Designing a helical minibinder for a PadR regulator domain

The site on this target posed a problem of mixed chemistry. Its helices exposed leucines, isoleucines and phenylalanines among arginines and glutamates, so a binder had to cover a greasy surface while accommodating the charges around it. The target was a transcription regulator PadR N-terminal domain-containing protein from the TACK group.

Target sequence: MMFLEKISREMRERIVKGFLDIAIMAKLREGNPMSGYDVIAFVHEEFGILLSSGTVYSVLYSMERNGLVRGMWTKRKRVYKLTGRGEEIIKAVLNLIEEIQKTVKLLIGSK

The starting design was a 64-residue minibinder with two helices: MSVEELTEEFVKGFKQRLEDFLEDFEEFFKDELDDELKEELKEVFKEVLNKFLKIVKRAVKDDN

Structure prediction before any mutation:
């Protein structure tokens, strides 16, 4: 049981990390700016995964460089908002995720 | 290049990243793992993707 639980947790973390930028953009589209700490809390609430701050900030930095989010300083922390480019991308990604989910269902989990 | 074209380029690259991940995951299932482990990993994959889909759908639907 410990072996199975460890592999399941590792797989869950890989999937979450692989799509973290999309999860961040989707959450930001709901309207509230987020700090890196807010992202850590969001991921833990939604997925039960506690990501390191280094992982989260690395993704946020990359997203900002690619024009998906914009960081700004408030009084004591940096928060991020979705850009217009980020908003257009998250809308386009919705259909892609649904398509991939259908393909996976056909390949591995048909009943 | 328009915003639409730049968005299309990003989605194409993201699709390739998704396909690469799925190929690696499918190869993991086709290897000599026992059936119990394969079934558990399928359930984990389905669970996480469904959570992602719910998050994205919630974000898009709130534009009404």
């Amino acid at each position: 049981m410990m072996f199975l639980e460890k592999i399941s947790r590792e797989m869950r973390e890989r999937i979450v990390k692989g799509f973290l930028d999309i999860a961040i953009m989707a959450k930001l589209r709901e309207g509230n700016p987020m700090s890196g700490y807010d992202v850590i809390a969001f991921v833990h609430e939604e997925f039960g995964i506690l990501l390191s701050s280094g992982t989260v900030y690395s993704v946020l930095y990359s997203m900002e460089r690619n024009g998906l989010v914009r960081g700004m300083w408030t009084k004591r922390k940096r928060v991020y908002k979705l850009t217009g480019r980020g908003e257009e991308i998250i809308k386009a990604v919705l259909n892609l995720i649904e398509e991939i989910q259908k393909t996976v269902k056909l390949l591995i989990g048909s009943k | 290049m328009s915003v639409e074209e730049l968005t299309e380029e990003f989605v194409k690259g993201f699709k390739q990243r998704l396909e690469d991940f799925l190929e690696d995951f499918e190869e993991f299932f086709k290897d000599e793992l026992d059936d119990e482990l394969k079934e558990e990993l399928k359930e984990v994959f389905k669970e996480v993707l469904n959570k992602f889909l719910k998050i994205v759908k919630r974000a898009v639907k709130d534009d009404n």

All structures and shifts in binding described here came from computation, not experiment. In each round a script edited the best design so far, called the parent. The edits came in groups, so explanations of their effects are inferences.

Round 1. The edits F to A at position 10, F to Q at position 25 and E to Y at position 36 were predicted to impair binding. The binder's F10 had rested against target I89, which alanine no longer reached. Q25 stayed beside target M11 and added a hydrogen bond to R14, while Y36 made no lasting contact. One polar bond probably did not repay the loss of two aromatic rings, and the parent was kept.

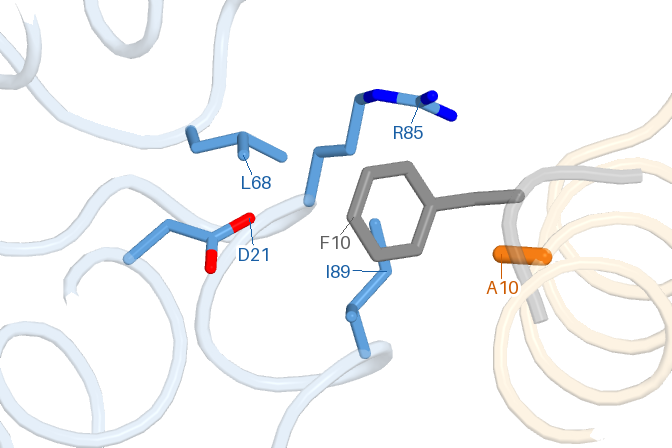
F to A at position 10 near target D21, L68, R85 and I89, with the old side chain gray, the new one orange and target residues blue. Throughout, dashed lines are the polar contacts of just the one model drawn; the discussion ignores those that don't recur across predictions.

Round 2. Changing V to K at position 60 and N to D at position 64 was predicted to be helpful. Lysine kept valine's contact with target L94, as its long hydrocarbon stem allows. Position 64, previously unengaged, took over the salt bridge to target R29 from the binder's D63. That pairing may have suited the tail better, and both edits were carried forward.

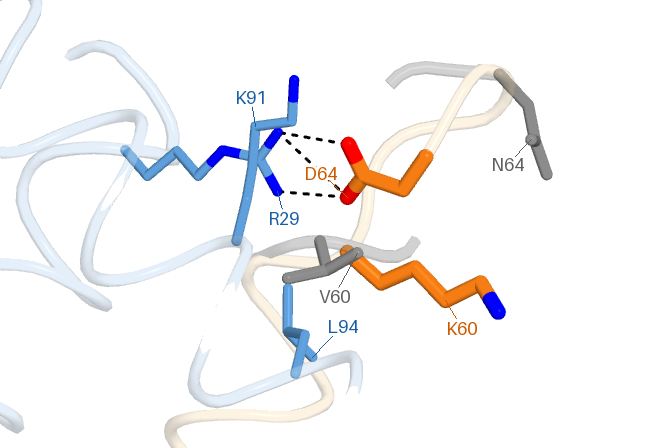
V to K at position 60 and N to D at position 64, with target R29, K91 and L94.

Round 3. A weaker binder was expected from L to Y at position 6, F to Y at position 14, and E to D at positions 19 and 40. Y6 gained contact with target I89. Y14 hydrogen-bonded to target D21 but left F19 and I100, suggesting that its hydroxyl drew the ring off a hydrophobic seat. The shorter aspartates only grazed target L107 and L4. The set was dropped.

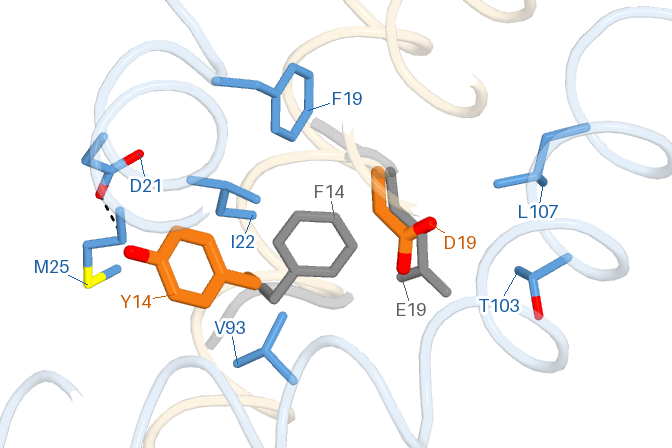
F to Y at position 14 and E to D at position 19, with target F19, D21, I22, V93 and L107.

Round 4. K to L at position 42 and K to V at position 60 were together predicted to be harmful. L42, like the lysine, merely brushed target I108. The restored valine touched target I90 and K91 as well as L94, while the binder's K57 lost target I97. The contacts offered no clear explanation, and both lysines stayed.

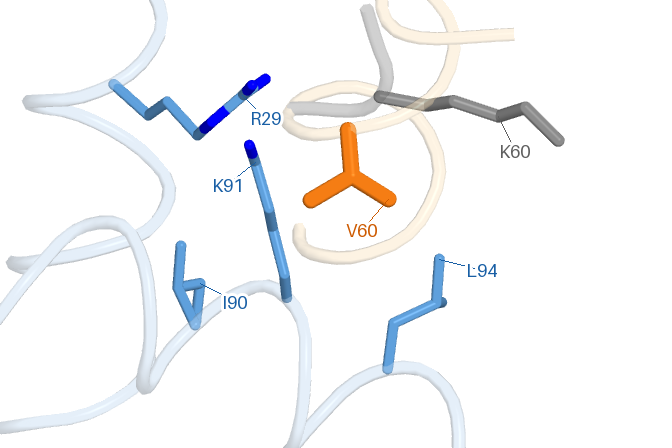
K to V at position 60, with target R29, I90, K91 and L94.

Round 5. L to E at position 22, K to E at position 42 and K to F at position 61 were predicted to impair binding severely. E22 put a charge against hydrophobic target L107, a likely cost. E42 gained a salt bridge to target K111, but F61 gave up lysine's bridge to target E87, and the binder's D64 lost target R29. None was kept.

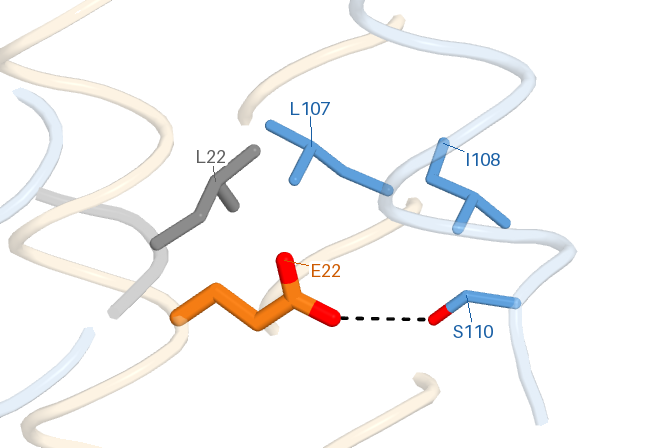
L to E at position 22, with target L107, I108 and S110.

Round 6. The combination of T to A at position 7, E to I at position 19 and I to V at position 55 was predicted to be harmless. A7 settled against target A92, and I19 lay on L107 as glutamate had. V55 retained target F42, E46 and F47 and added A23. These positions apparently tolerated small or branched nonpolar residues, but without a gain the parent stood.

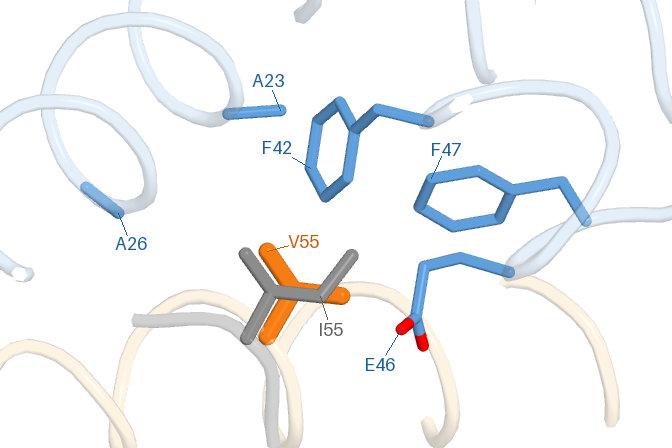
I to V at position 55, with target A23, A26, F42, E46 and F47.

Round 7. E to I at position 19 and K to W at position 46 were predicted to improve binding. I19 only skimmed target T103 and L107. Where lysine had met target I108, tryptophan spread across V104, K105 and K111, and its neighbor F45 gained target V104. A broad ring suits both hydrophobic side chains and lysine stems, making W46 the likelier contributor, though it was never tested alone. This design became the parent.

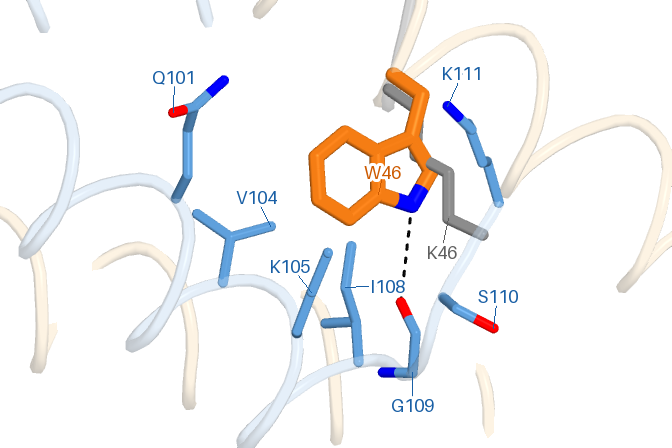
K to W at position 46, with target Q101, V104, K105, I108 and K111.

Round 8. A much weaker binder was expected after L to R at position 41, L to A at position 53 and K to F at position 61. R41 lost target I7 and brought a charge up against M11. A53 still met target I97 and Q101, but with far less side chain to cover them. As in round 5, the salt bridges to target E87 and R29 disappeared. The edits were discarded.

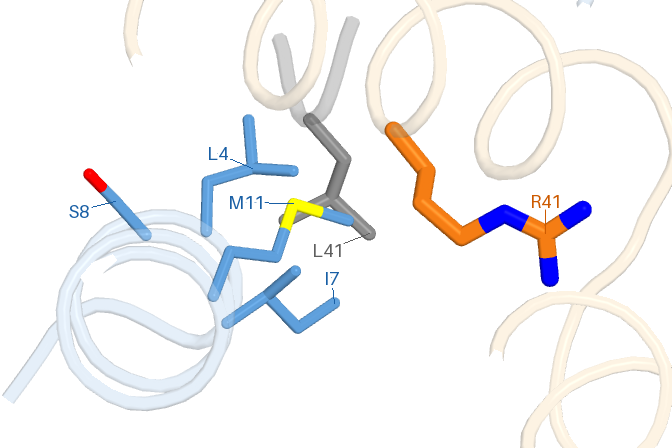
L to R at position 41, with target L4, I7, S8 and M11.

Round 9. V to H at position 44 with K to D at position 61 was predicted to be very harmful. Histidine hydrogen-bonded to target S8 but lost valine's contact with R12, and the binder's E47 lost its salt bridge to that arginine. D61 made no lasting contact, forfeiting the bridge to target E87. The bulkier histidine may have fitted poorly, and the parent remained.

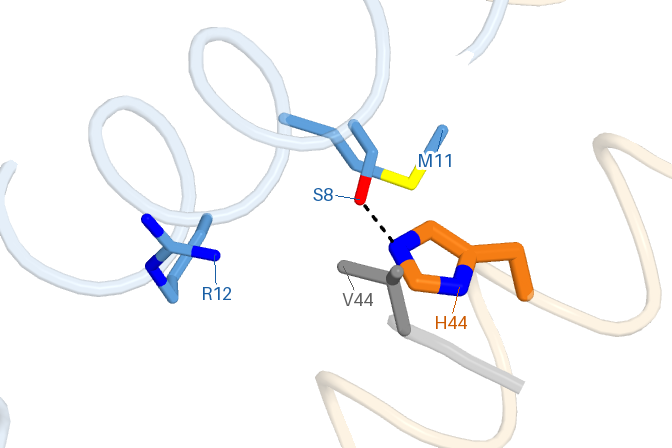
V to H at position 44, with target S8, M11 and R12.

Round 10. The edits L to H at position 18 and E to D at position 47 were predicted to impair binding sharply. Both kept their partners: target F19 and I100 for H18, and target R12 for D47. However, a polar ring now sat among hydrophobic residues, and the binder's F52 slipped off target I15 and V16. Burying histidine was a plausible cost, and neither edit survived.

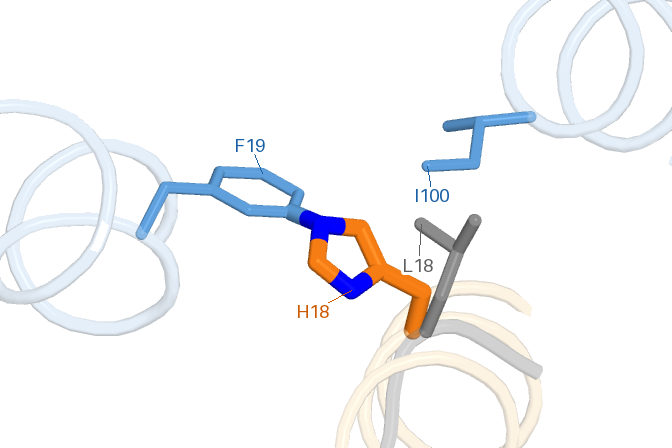
L to H at position 18, with target F19 and I100.

Round 11. K to R at position 15, R to D at position 17, F to M at position 25 and L to I at position 53 were expected to give a weaker binder. I53 kept target I97 and Q101, but the other edited residues disengaged. The salt bridges from K15 to target E99 and from R17 to target D21 vanished, as did the contact between F25 and target M11. These losses probably outweighed a new bridge from D24 to target R14. The parent was retained.

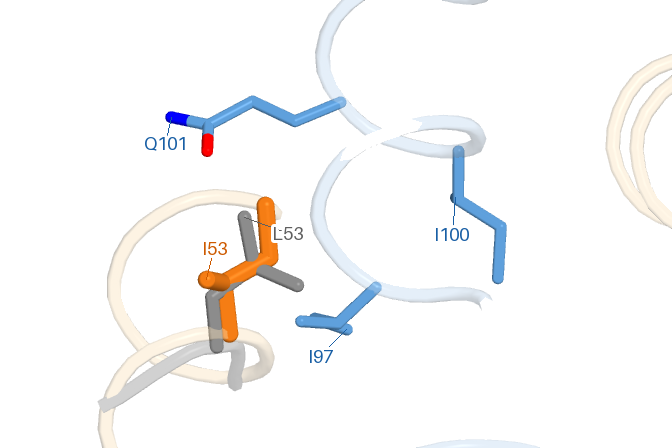
L to I at position 53, with target I97, I100 and Q101.

Round 12. Binding was predicted to be essentially unchanged by F to T at position 21 and L to F at position 41. Threonine gave up target R14 and F19 and scarcely reached I15, while F41 kept M11 but not I7. New contacts elsewhere, including the binder's F25 against target R14, may have compensated. The pair was not adopted.

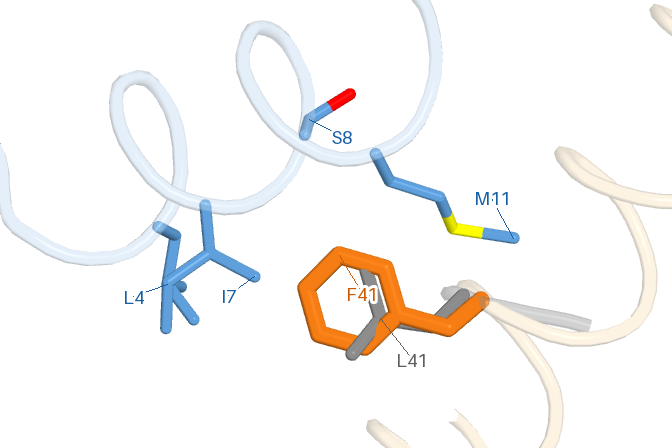
L to F at position 41, with target L4, I7, S8 and M11.

Round 13. E to L at position 26 and E to Q at position 40 were predicted to be harmless. Leucine made firmer contact with target I108, and glutamine lay against L4 as glutamate had. Neither charge seemed essential, but the parent did not change.

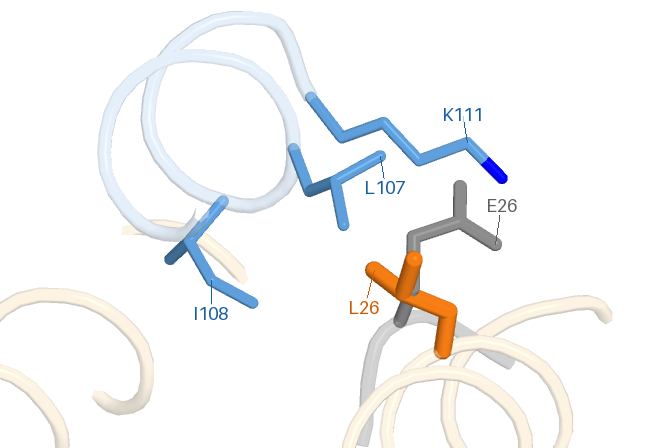
E to L at position 26, with target L107, I108 and K111.

Round 14. A stronger binder was expected from D to E at position 24, F to E at position 28, V to E at position 48 and K to T at position 61. F28 had hardly touched target I7, whereas E28 formed a salt bridge with R14. E48 traded target R12, I15 and F47 for contact with M11 and a hydrogen bond to S8, and E24 stayed unengaged. T61 lost the bridge to target E87 but removed a positive charge beside R29, so lysine was evidently replaceable there. The new polar pairings may have helped, and all four edits entered the parent.

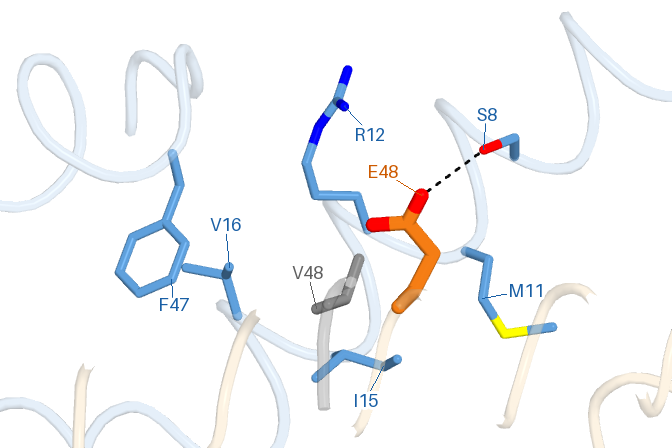
V to E at position 48, with target S8, M11, R12, I15 and F47.

Round 15. L to W at position 18, F to M at position 21, L to F at position 41 and A to Q at position 59 were predicted to be harmful. W18 reached the same target residues as leucine, F19 and V104, while the binder's F45 lost V104, perhaps through crowding. M21 lost target M11, and F41 added I7. Q59 gave up alanine's backbone hydrogen bond to target R29. The set was rejected.

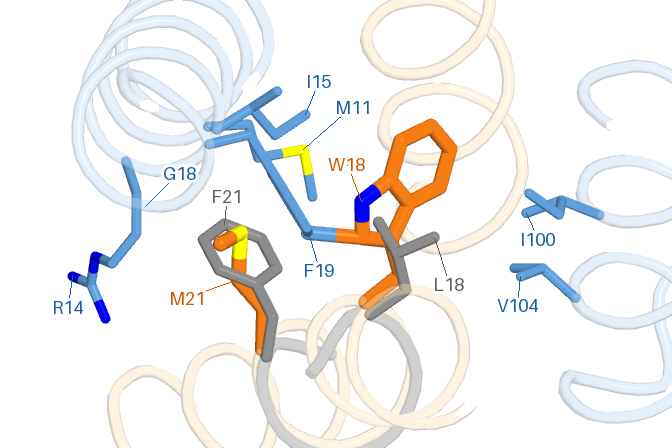
F to M at position 21 and L to W at position 18, with target M11, R14, I15, F19 and V104.

Round 16. T to G at position 7, E to Y at position 23 and I to V at position 55 were predicted to improve binding. G7 only grazed target A92, but nearby V3, L6 and V11 gained target E88, I89 and V93, so removing the side chain may have let the helix settle closer. Position 23 still made no lasting contact. V55 added target F42 to E46 and F47, although the same edit had been part of the neutral round 6. All three were kept.

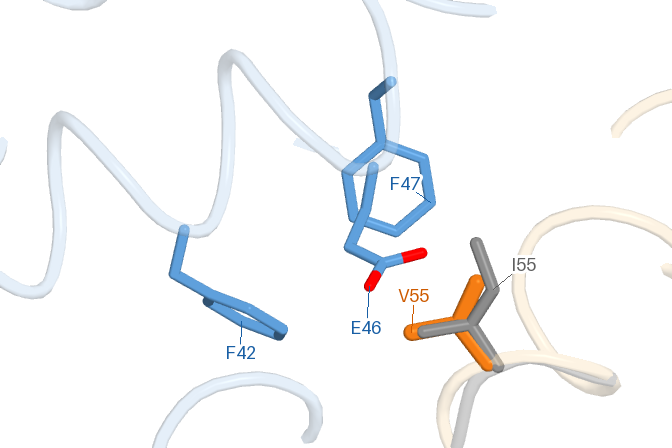
I to V at position 55, with target F42, E46 and F47.

The round 16 design was the best overall, with a confidently modelled interface and much stronger predicted binding than the start. It carried the edits from rounds 2, 7, 14 and 16.

Final sequence: MSVEELGEEFVKGFKQRLIDFLYEFEEEFKDELDDELKEELKEVFWEELNKFLKVVKRAKTDDD

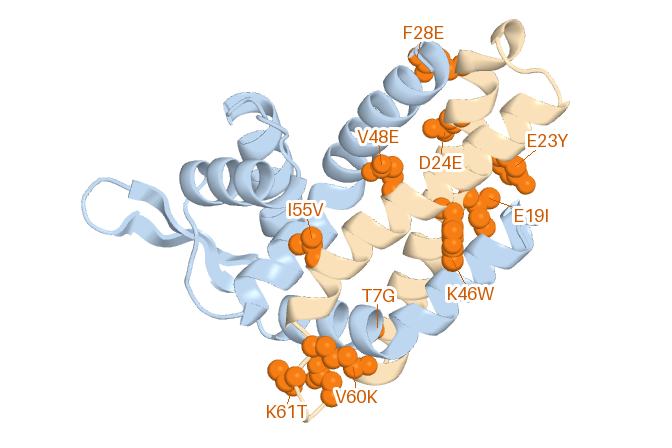
The final complex, with the target pale blue, the binder pale orange and side chains that differ from the start as orange spheres.

For this target, the predictions favored a hydrophobic center on the binder. F10, F14, L18 and F52 covered the surface around target F19, I22 and V93. F25 and a nonpolar residue at position 41 met target M11, while F45, W46 and L53 lined the helix running from target I97 to I108. Small side chains suited binder positions 7, 55 and 59.

Around that center, the favored design matched polar partners: binder K15 with target E99, R17 with D21, E28 with R14, E48 with S8, R58 with E46 and D64 with R29. The predictions argued against sets of edits that removed the rings at positions 10 and 25, put polar or charged groups at 14, 18, 22, 41 or 44, enlarged L18, or placed phenylalanine or aspartate at 61. New polar bonds appeared most useful when they left the hydrophobic center intact.